# Designing a minibinder against a DUF2384 domain-containing protein

How does a small helical binder grip a surface that mixes nonpolar patches, exposed backbone and charged side chains? That is the problem posed by this site on a DUF2384 domain-containing protein from Sanguibacter suaedae. Every structure here is predicted, and every verdict on binding is computed from those structures rather than measured.

Target sequence: MSISAIVEAHGNTTRMNDHEVARRLVNHLGATAVAALAGSKDAKAPFRWMKETTPSAGASERMRVAHRVWQVLADGENEHTARAWFVGANPLLGEQSPVLALREGRCTEVLQAATAFLDGSWGA

Starting binder sequence: ELEEEIEKFMKYVRRAKKLMKELEEIDEKAAENADDDDDDDDSDEFIEAALKLQDAHRKAYRSYRKIVRLLEEAAEEEEEQ

The predicted pose of the binder on its target:
């Protein structure tokens, strides 16, 4: 196995660009939810972000936060629970859903709410 | 009073489940038109449904908390008798 092949495989498995983040989120949450949380008025924008269109810095930030939250939730819960968490009212967000809170730029609060959710579930 | 609150809880749960299905249908429609040149703004449809779901879930949770409190009160009354 060449050094170049090892470096390429490692880079592909440990680094994620905006197109890949969008692709994974669309697969998990659906394009319309991704558009909403990213702040887009165009429900089809995530399909373009998956391919060649670069999202704005704000949309990229929101999507990366959402993906990080997804990984945390899916690791501790099943996919259905993780998906429902994004759209349900959250007491730590003033009874706002995480999807809509991310749309408003409440990224830090959403990360904190996700951590608190798992700590409560596992803290017995 | 407890029976009425249980029925209220179940109503909001059913509404939340229906709205979850609506969100899935909105997503399926967007996926079917992914390569369409039509740049319709469908974000409003998802956002409106998400707001309704948020409201239904909030009401279900508040009803659940009241049910729990009523059950705790009933259990305490039985121990006293």
């Amino acid at each position: 196995m060449s050094i170049s092949a090892i470096v390429e495989a490692h880079g592909n498995t440990t680094r994620m660009n905006d197109h890949e983040v969008a692709r994974r989120l669309v697969n998990h949450l659906g394009a319309t939810a991704v558009a909403a949380l990213a702040g887009s008025k165009d429900a089809k924008a995530p399909f373009r972000w998956m391919k060649e269109t670069t999202p704005s810095a704000g949309a990229s930030e929101r999507m990366r936060v959402a993906h990080r939250v997804w990984q945390v939730l899916a690791d501790g819960e099943n996919e259905h629970t993780a998906r429902a968490w994004f759209v349900g009212a959250n007491p730590l967000l003033g009874e706002q859903s995480p999807v809509l809170a991310l749309r408003e730029g409440r990224c830090t609060e959403v990360l904190q709410a996700a951590t608190a959710f798992l700590d409560g579930s596992w803290g017995a | 009073e407890l029976e009425e609150e249980i029925e209220k809880f179940m109503k909001y749960v059913r509404r939340a489940k229906k709205l979850m299905k609506e969100l899935e249908e909105i997503d399926e429609k967007a996926a079917e038109n992914a390569d369409d040149d039509d740049d319709d703004d469908d974000s409003d449809e998802f956002i409106e449904a998400a707001l309704k779901l948020q409201d239904a879930h909030r009401k279900a949770y508040r009803s659940y908390r009241k049910i729990v409190r009523l059950l705790e009160e009933a259990a305490e009354e039985e121990e006293e008798q």

The binder meets the target with two helices and the loop between them. Each mutant is compared with the baseline, the best design up to that point.

## Facing the target's Ser40 to Lys44 stretch

What does S43K do in the binder's second helix? It is expected to hurt. Ser43 hydrogen-bonds to the backbone of target Ser40 and rests against Lys41. Lysine keeps both contacts and also reaches Ala35, Asp42 and Ala43, but it brings a positive charge close to target Arg103. Repulsion probably outweighs the extra packing.

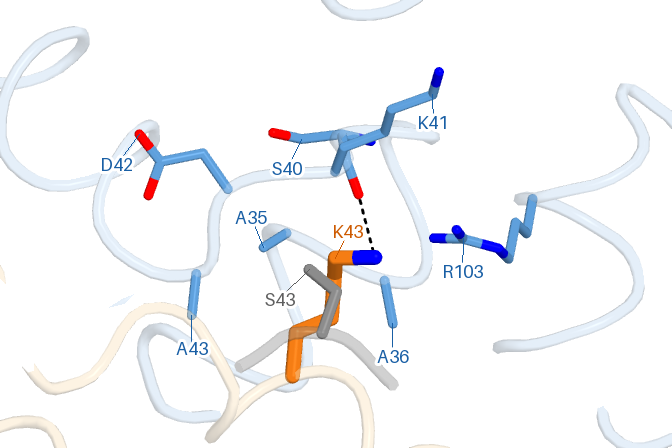
S43K, with the old side chain in gray, the new one in orange and target residues, including Ser40, Lys41 and Arg103, in blue. Each close-up shows one of several predicted models, with close polar atoms joined by dashes; the description keeps to bonds found in a majority of the models.

Does D36E, in the binder's loop, make a difference? Predicted binding stays about level. Asp36 only grazes target Lys44, and the longer glutamate does no more.

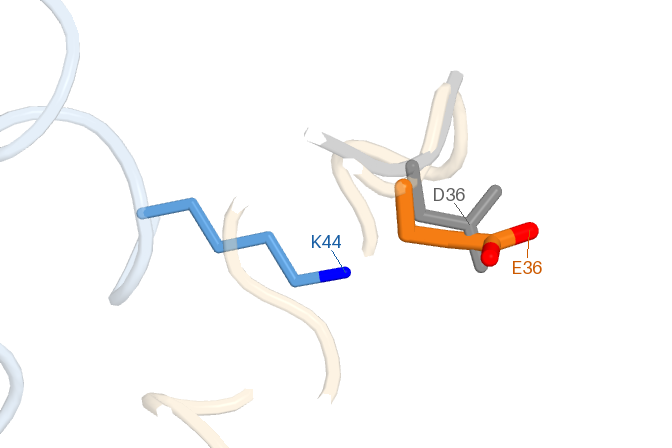
D36E beside target Lys44.

What about N33S, at the end of the first helix? The expected effect is negligible. Binder Asn33 hydrogen-bonds to target Lys44 through its backbone, which serine can do equally well.

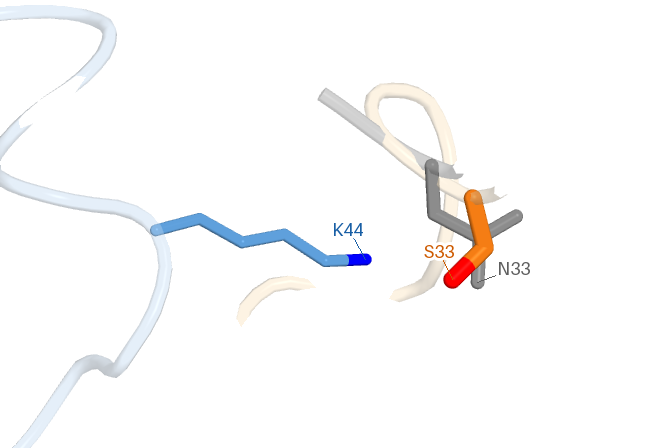
N33S beside target Lys44.

How does A30V+S43V fare, with one substitution in each helix? The pair is expected to help. Binder Ala30 only brushes target Thr32 and Phe47, whereas Val30 packs against Ala43 and Phe47. Binder Val43 gives up the hydrogen bond to Ser40 but lies against target Ala36, Lys41, Asp42 and Ala43. Elsewhere, binder Ile47 reaches target Leu100, and binder Arg58 forms a salt bridge with Glu95. Better nonpolar packing is a plausible cause, though neither valine can be credited alone. This mutant becomes the baseline.

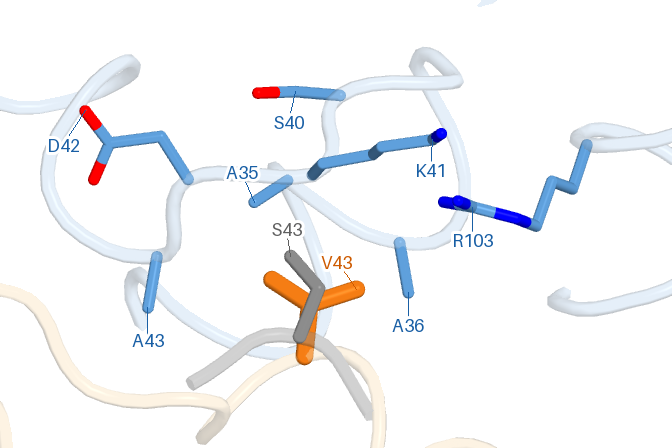
S43V, one of the paired substitutions, with target Ala36, Lys41, Asp42 and Ala43.

## Near target Leu100 and Thr32

What follows from I47F in the second helix? It is expected to hurt. Phenylalanine touches target Leu100 and Arg103 just as isoleucine does, but binder Val43 loses target Ala36, while binder Gln54 regains Glu95. The bulkier ring may disturb the neighboring fit.

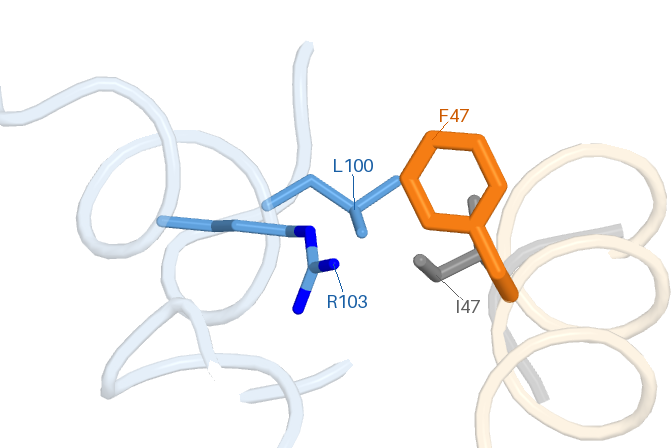
I47F with target Leu100 and Arg103.

Does removing a charge from the first helix with D27N matter? The prediction hardly moves. Asp27 sits against target Gly30 and hydrogen-bonds to the backbone of Ala31 and Thr32. Asparagine stays on Gly30, bonds to the backbone of Leu29, Thr32 and Ala33, and adds a further bond to Thr32. Hydrogen bonding seems to matter more here than charge.

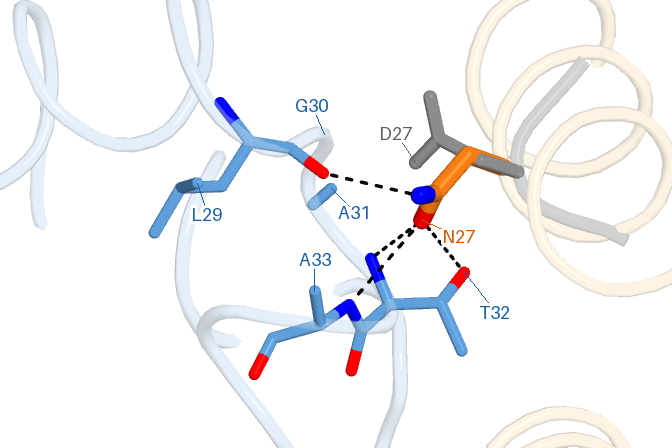
D27N with the target stretch from Leu29 to Ala33.

What happens with D36N+A50R, in the loop and second helix? This mutant is expected to hurt badly. In the baseline, Asp36 skims target Lys44 and Ala50 nestles against Leu100. The mutant cannot be placed reliably on the target, so there are no new contacts to read. A long, charged arginine in an alanine's space is the likelier culprit, but the substitutions are not separated.

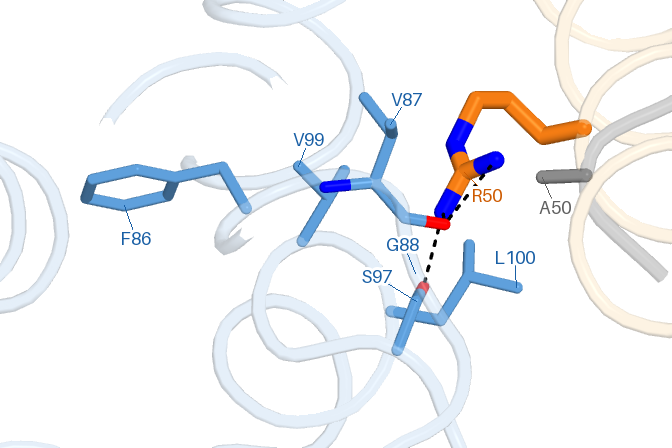
A50R with target Val87, Ser97, Val99 and Leu100.

How does the first helix respond to D27P? Proline is expected to hurt. It touches target Leu29 but loses aspartate's contact with Gly30 and its hydrogen bonds to Ala31 and Thr32. Binder Val30 also leaves target Ala43, and binder Asn33 loses its bond to Lys44. Proline has no polar side chain and tends to distort helices, either of which could explain why it fails to match aspartate or asparagine.

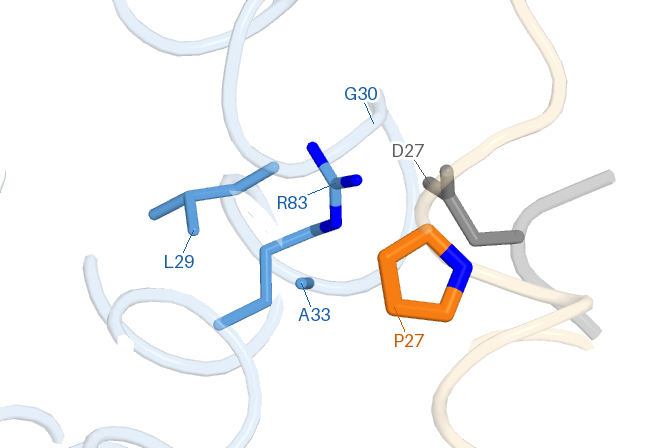
D27P, with the old binder laid onto the new pose, near target Leu29, Gly30, Ala33 and Arg83.

## Around target Lys44 and Ala36

What does D36H bring to the loop? Expected binding is essentially unchanged. Histidine makes a backbone hydrogen bond to target Lys44, which aspartate only grazes, but the bond brings no clear benefit.

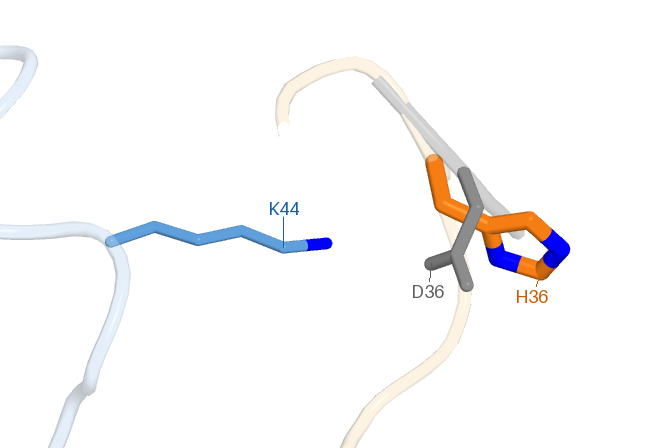
D36H beside target Lys44.

Where does I26V+V43H leave the design? The combination is expected to hurt a great deal. In the first helix, the shorter Val26 nearly loses Ile26's contact with target Thr32. His43 hydrogen-bonds to target Arg103 and the Ser40 backbone and still touches Lys41, but gives up valine's packing on Ala36, Asp42 and Ala43. Binder Ile47 and Ala50 both come off target Leu100. The new hydrogen bonds may be a poor trade for that packing, although the blame cannot be assigned to either substitution alone.

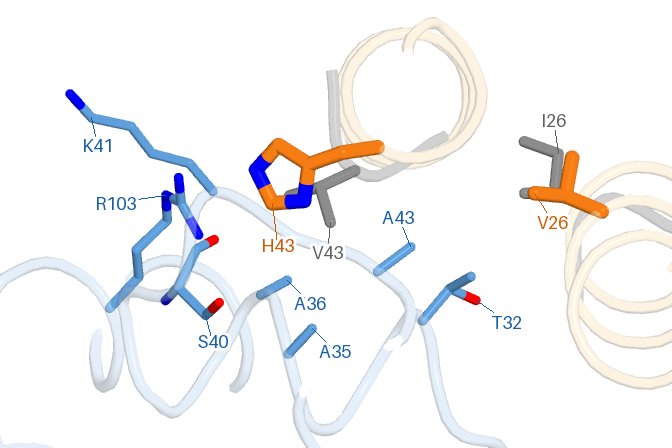
V43H and I26V with target Thr32, Ala36, Ser40, Lys41 and Arg103.

And V43M on its own? Methionine is expected to help. It keeps valine's contacts with target Ala36, Lys41 and Ala43, and trades Asp42 for Ala35. Binder Asp27 gains a hydrogen bond to Thr32, while binder Ile26 and Ile47 loosen from Thr32 and Leu100, respectively. A flexible, nonpolar chain probably suits this alanine-rich patch, offering lysine's reach without its charge. Met43 joins Val30 in the baseline.

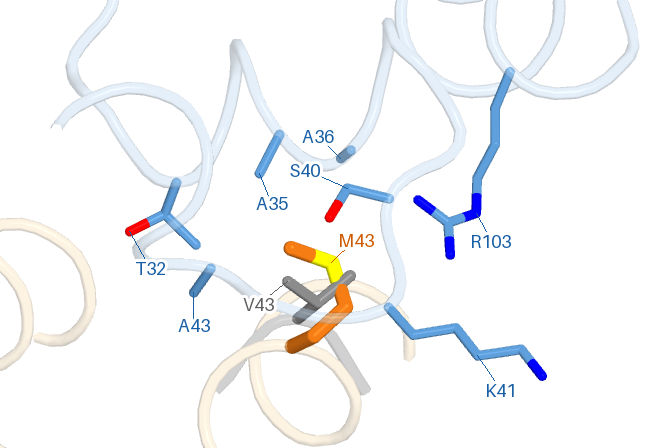
V43M with target Ala35, Ala36, Lys41 and Ala43.

## The second helix along target Glu95 and Leu100

What is the effect of R58A? It is expected to help. Binder Arg58 packs against target Glu95 and forms a salt bridge with it, while alanine keeps only the packing. The contacts do not explain the gain. Perhaps the bridge is redundant, since binder Arg62 also pairs with Glu95, and alanine supports a helix well. Ala58 is carried forward.

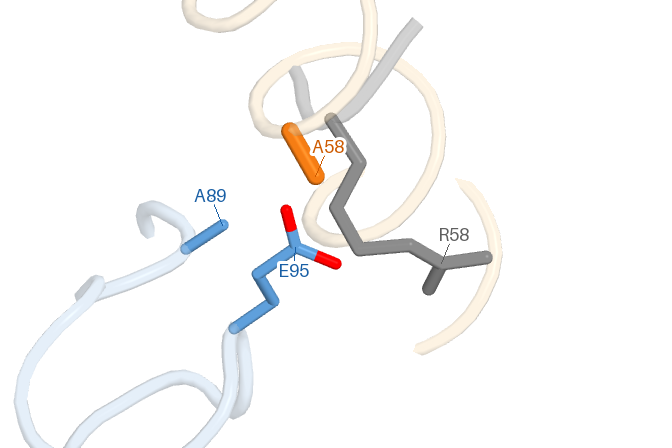
R58A with target Ala89 and Glu95.

How does L51P compare with this baseline? It is expected to hurt severely. Proline touches target Leu100 as leucine does, and contacts even appear elsewhere, such as binder Phe46 with target Val99. These contacts do not account for the loss. More likely, proline strains the second helix because it lacks the backbone NH that helical hydrogen bonding needs.

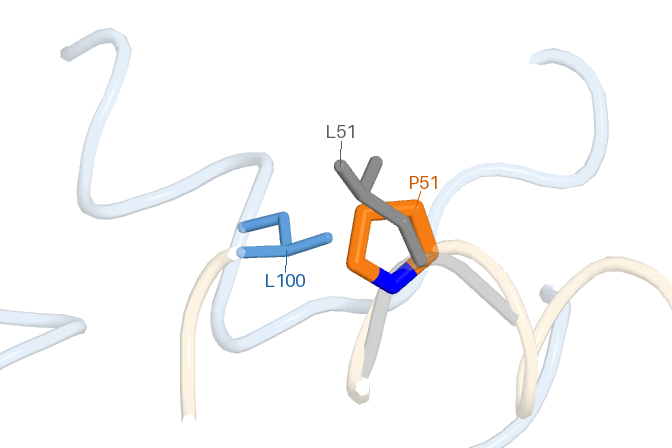
L51P with target Leu100.

## The first helix along target Ala84 and Thr32

Does M20I change the picture? The computed outcome is much the same. Binder Met20 packs against target Ala84, whereas isoleucine holds no consistent contact with the target. That contact therefore appears dispensable.

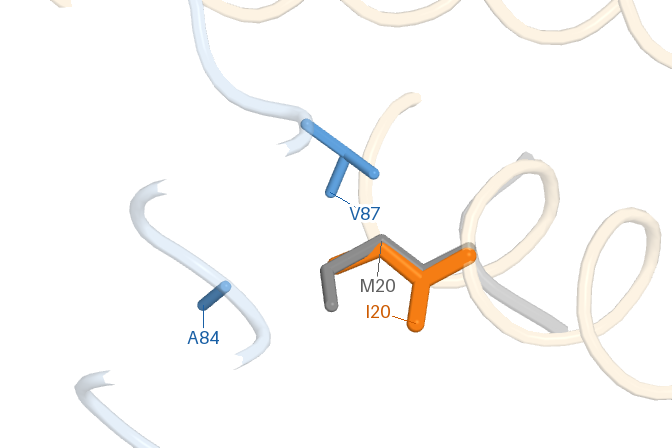
M20I with target Ala84 and Val87.

What comes of introducing a hydroxyl with V30T? It is expected to be neutral. Threonine, shaped much like valine, keeps the packing on target Ala43 and adds a hydrogen bond to Thr32. That bond may only repay the cost of taking the hydroxyl out of water.

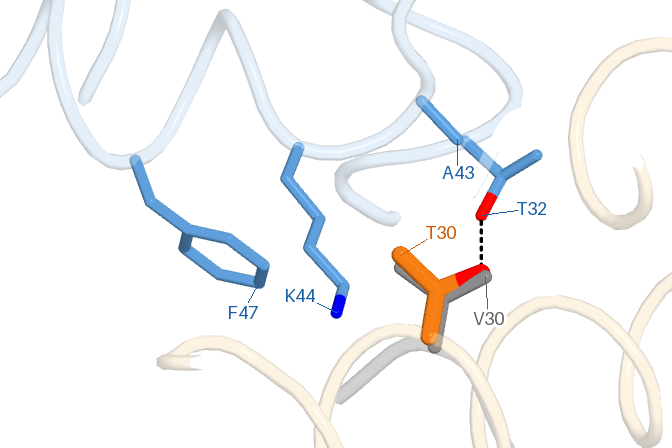
V30T with target Thr32, Ala43, Lys44 and Phe47.

How about rebranching a side chain with I26L? Predicted binding is about the same. Leucine packs against target Thr32, which Ile26 only brushes in this baseline, and binder Phe46 reaches Val99. However, binder Asp27 loses its hydrogen bonds to Thr32, so gains and losses may cancel.

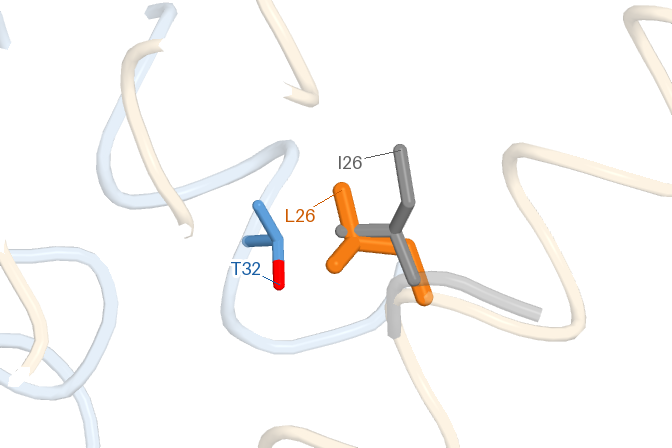
I26L with target Thr32.

## The whole interface

The best design overall is A30V+S43M+R58A. It is predicted to bind far better than the starting binder, and its interface is modelled with confidence.

Final binder sequence: ELEEEIEKFMKYVRRAKKLMKELEEIDEKVAENADDDDDDDDMDEFIEAALKLQDAHAKAYRSYRKIVRLLEEAAEEEEEQ

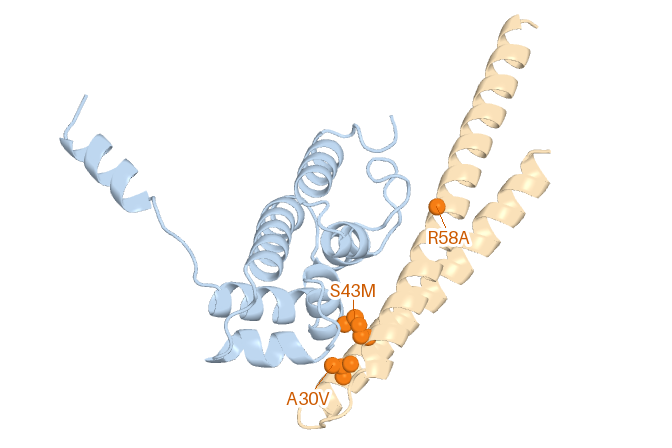
The final complex, with the target in pale blue, the binder in pale orange and the side chains that differ from the start as orange spheres.

So what does this target want? The predictions favor a flexible, nonpolar side chain at binder position 43, with methionine covering target Ala35, Ala36, Lys41 and Ala43. They favor valine or threonine at 30, aspartate or asparagine at 27 to bond with the backbone around target Thr32, and alanine over arginine at 58. Near target Leu100 and Arg103, they support keeping binder Ile47, Ala50 and Leu51.

Other binder residues carry the modelled interface but are untested: Leu23 and Leu53 on target Val87, Phe46 on Thr32, Ala33 and Ala36, Gln54 and His57 hydrogen-bonding to Ser97 and Ala89, and Arg62 pairing with Glu95. Binder positions 20, 26, 33 and 36 tolerate the single substitutions tried.

The predictions disfavor lysine at 43, phenylalanine at 47 and proline at 27 or 51. Histidine at 43 and arginine at 50 are also suspect, though each is seen only alongside another substitution.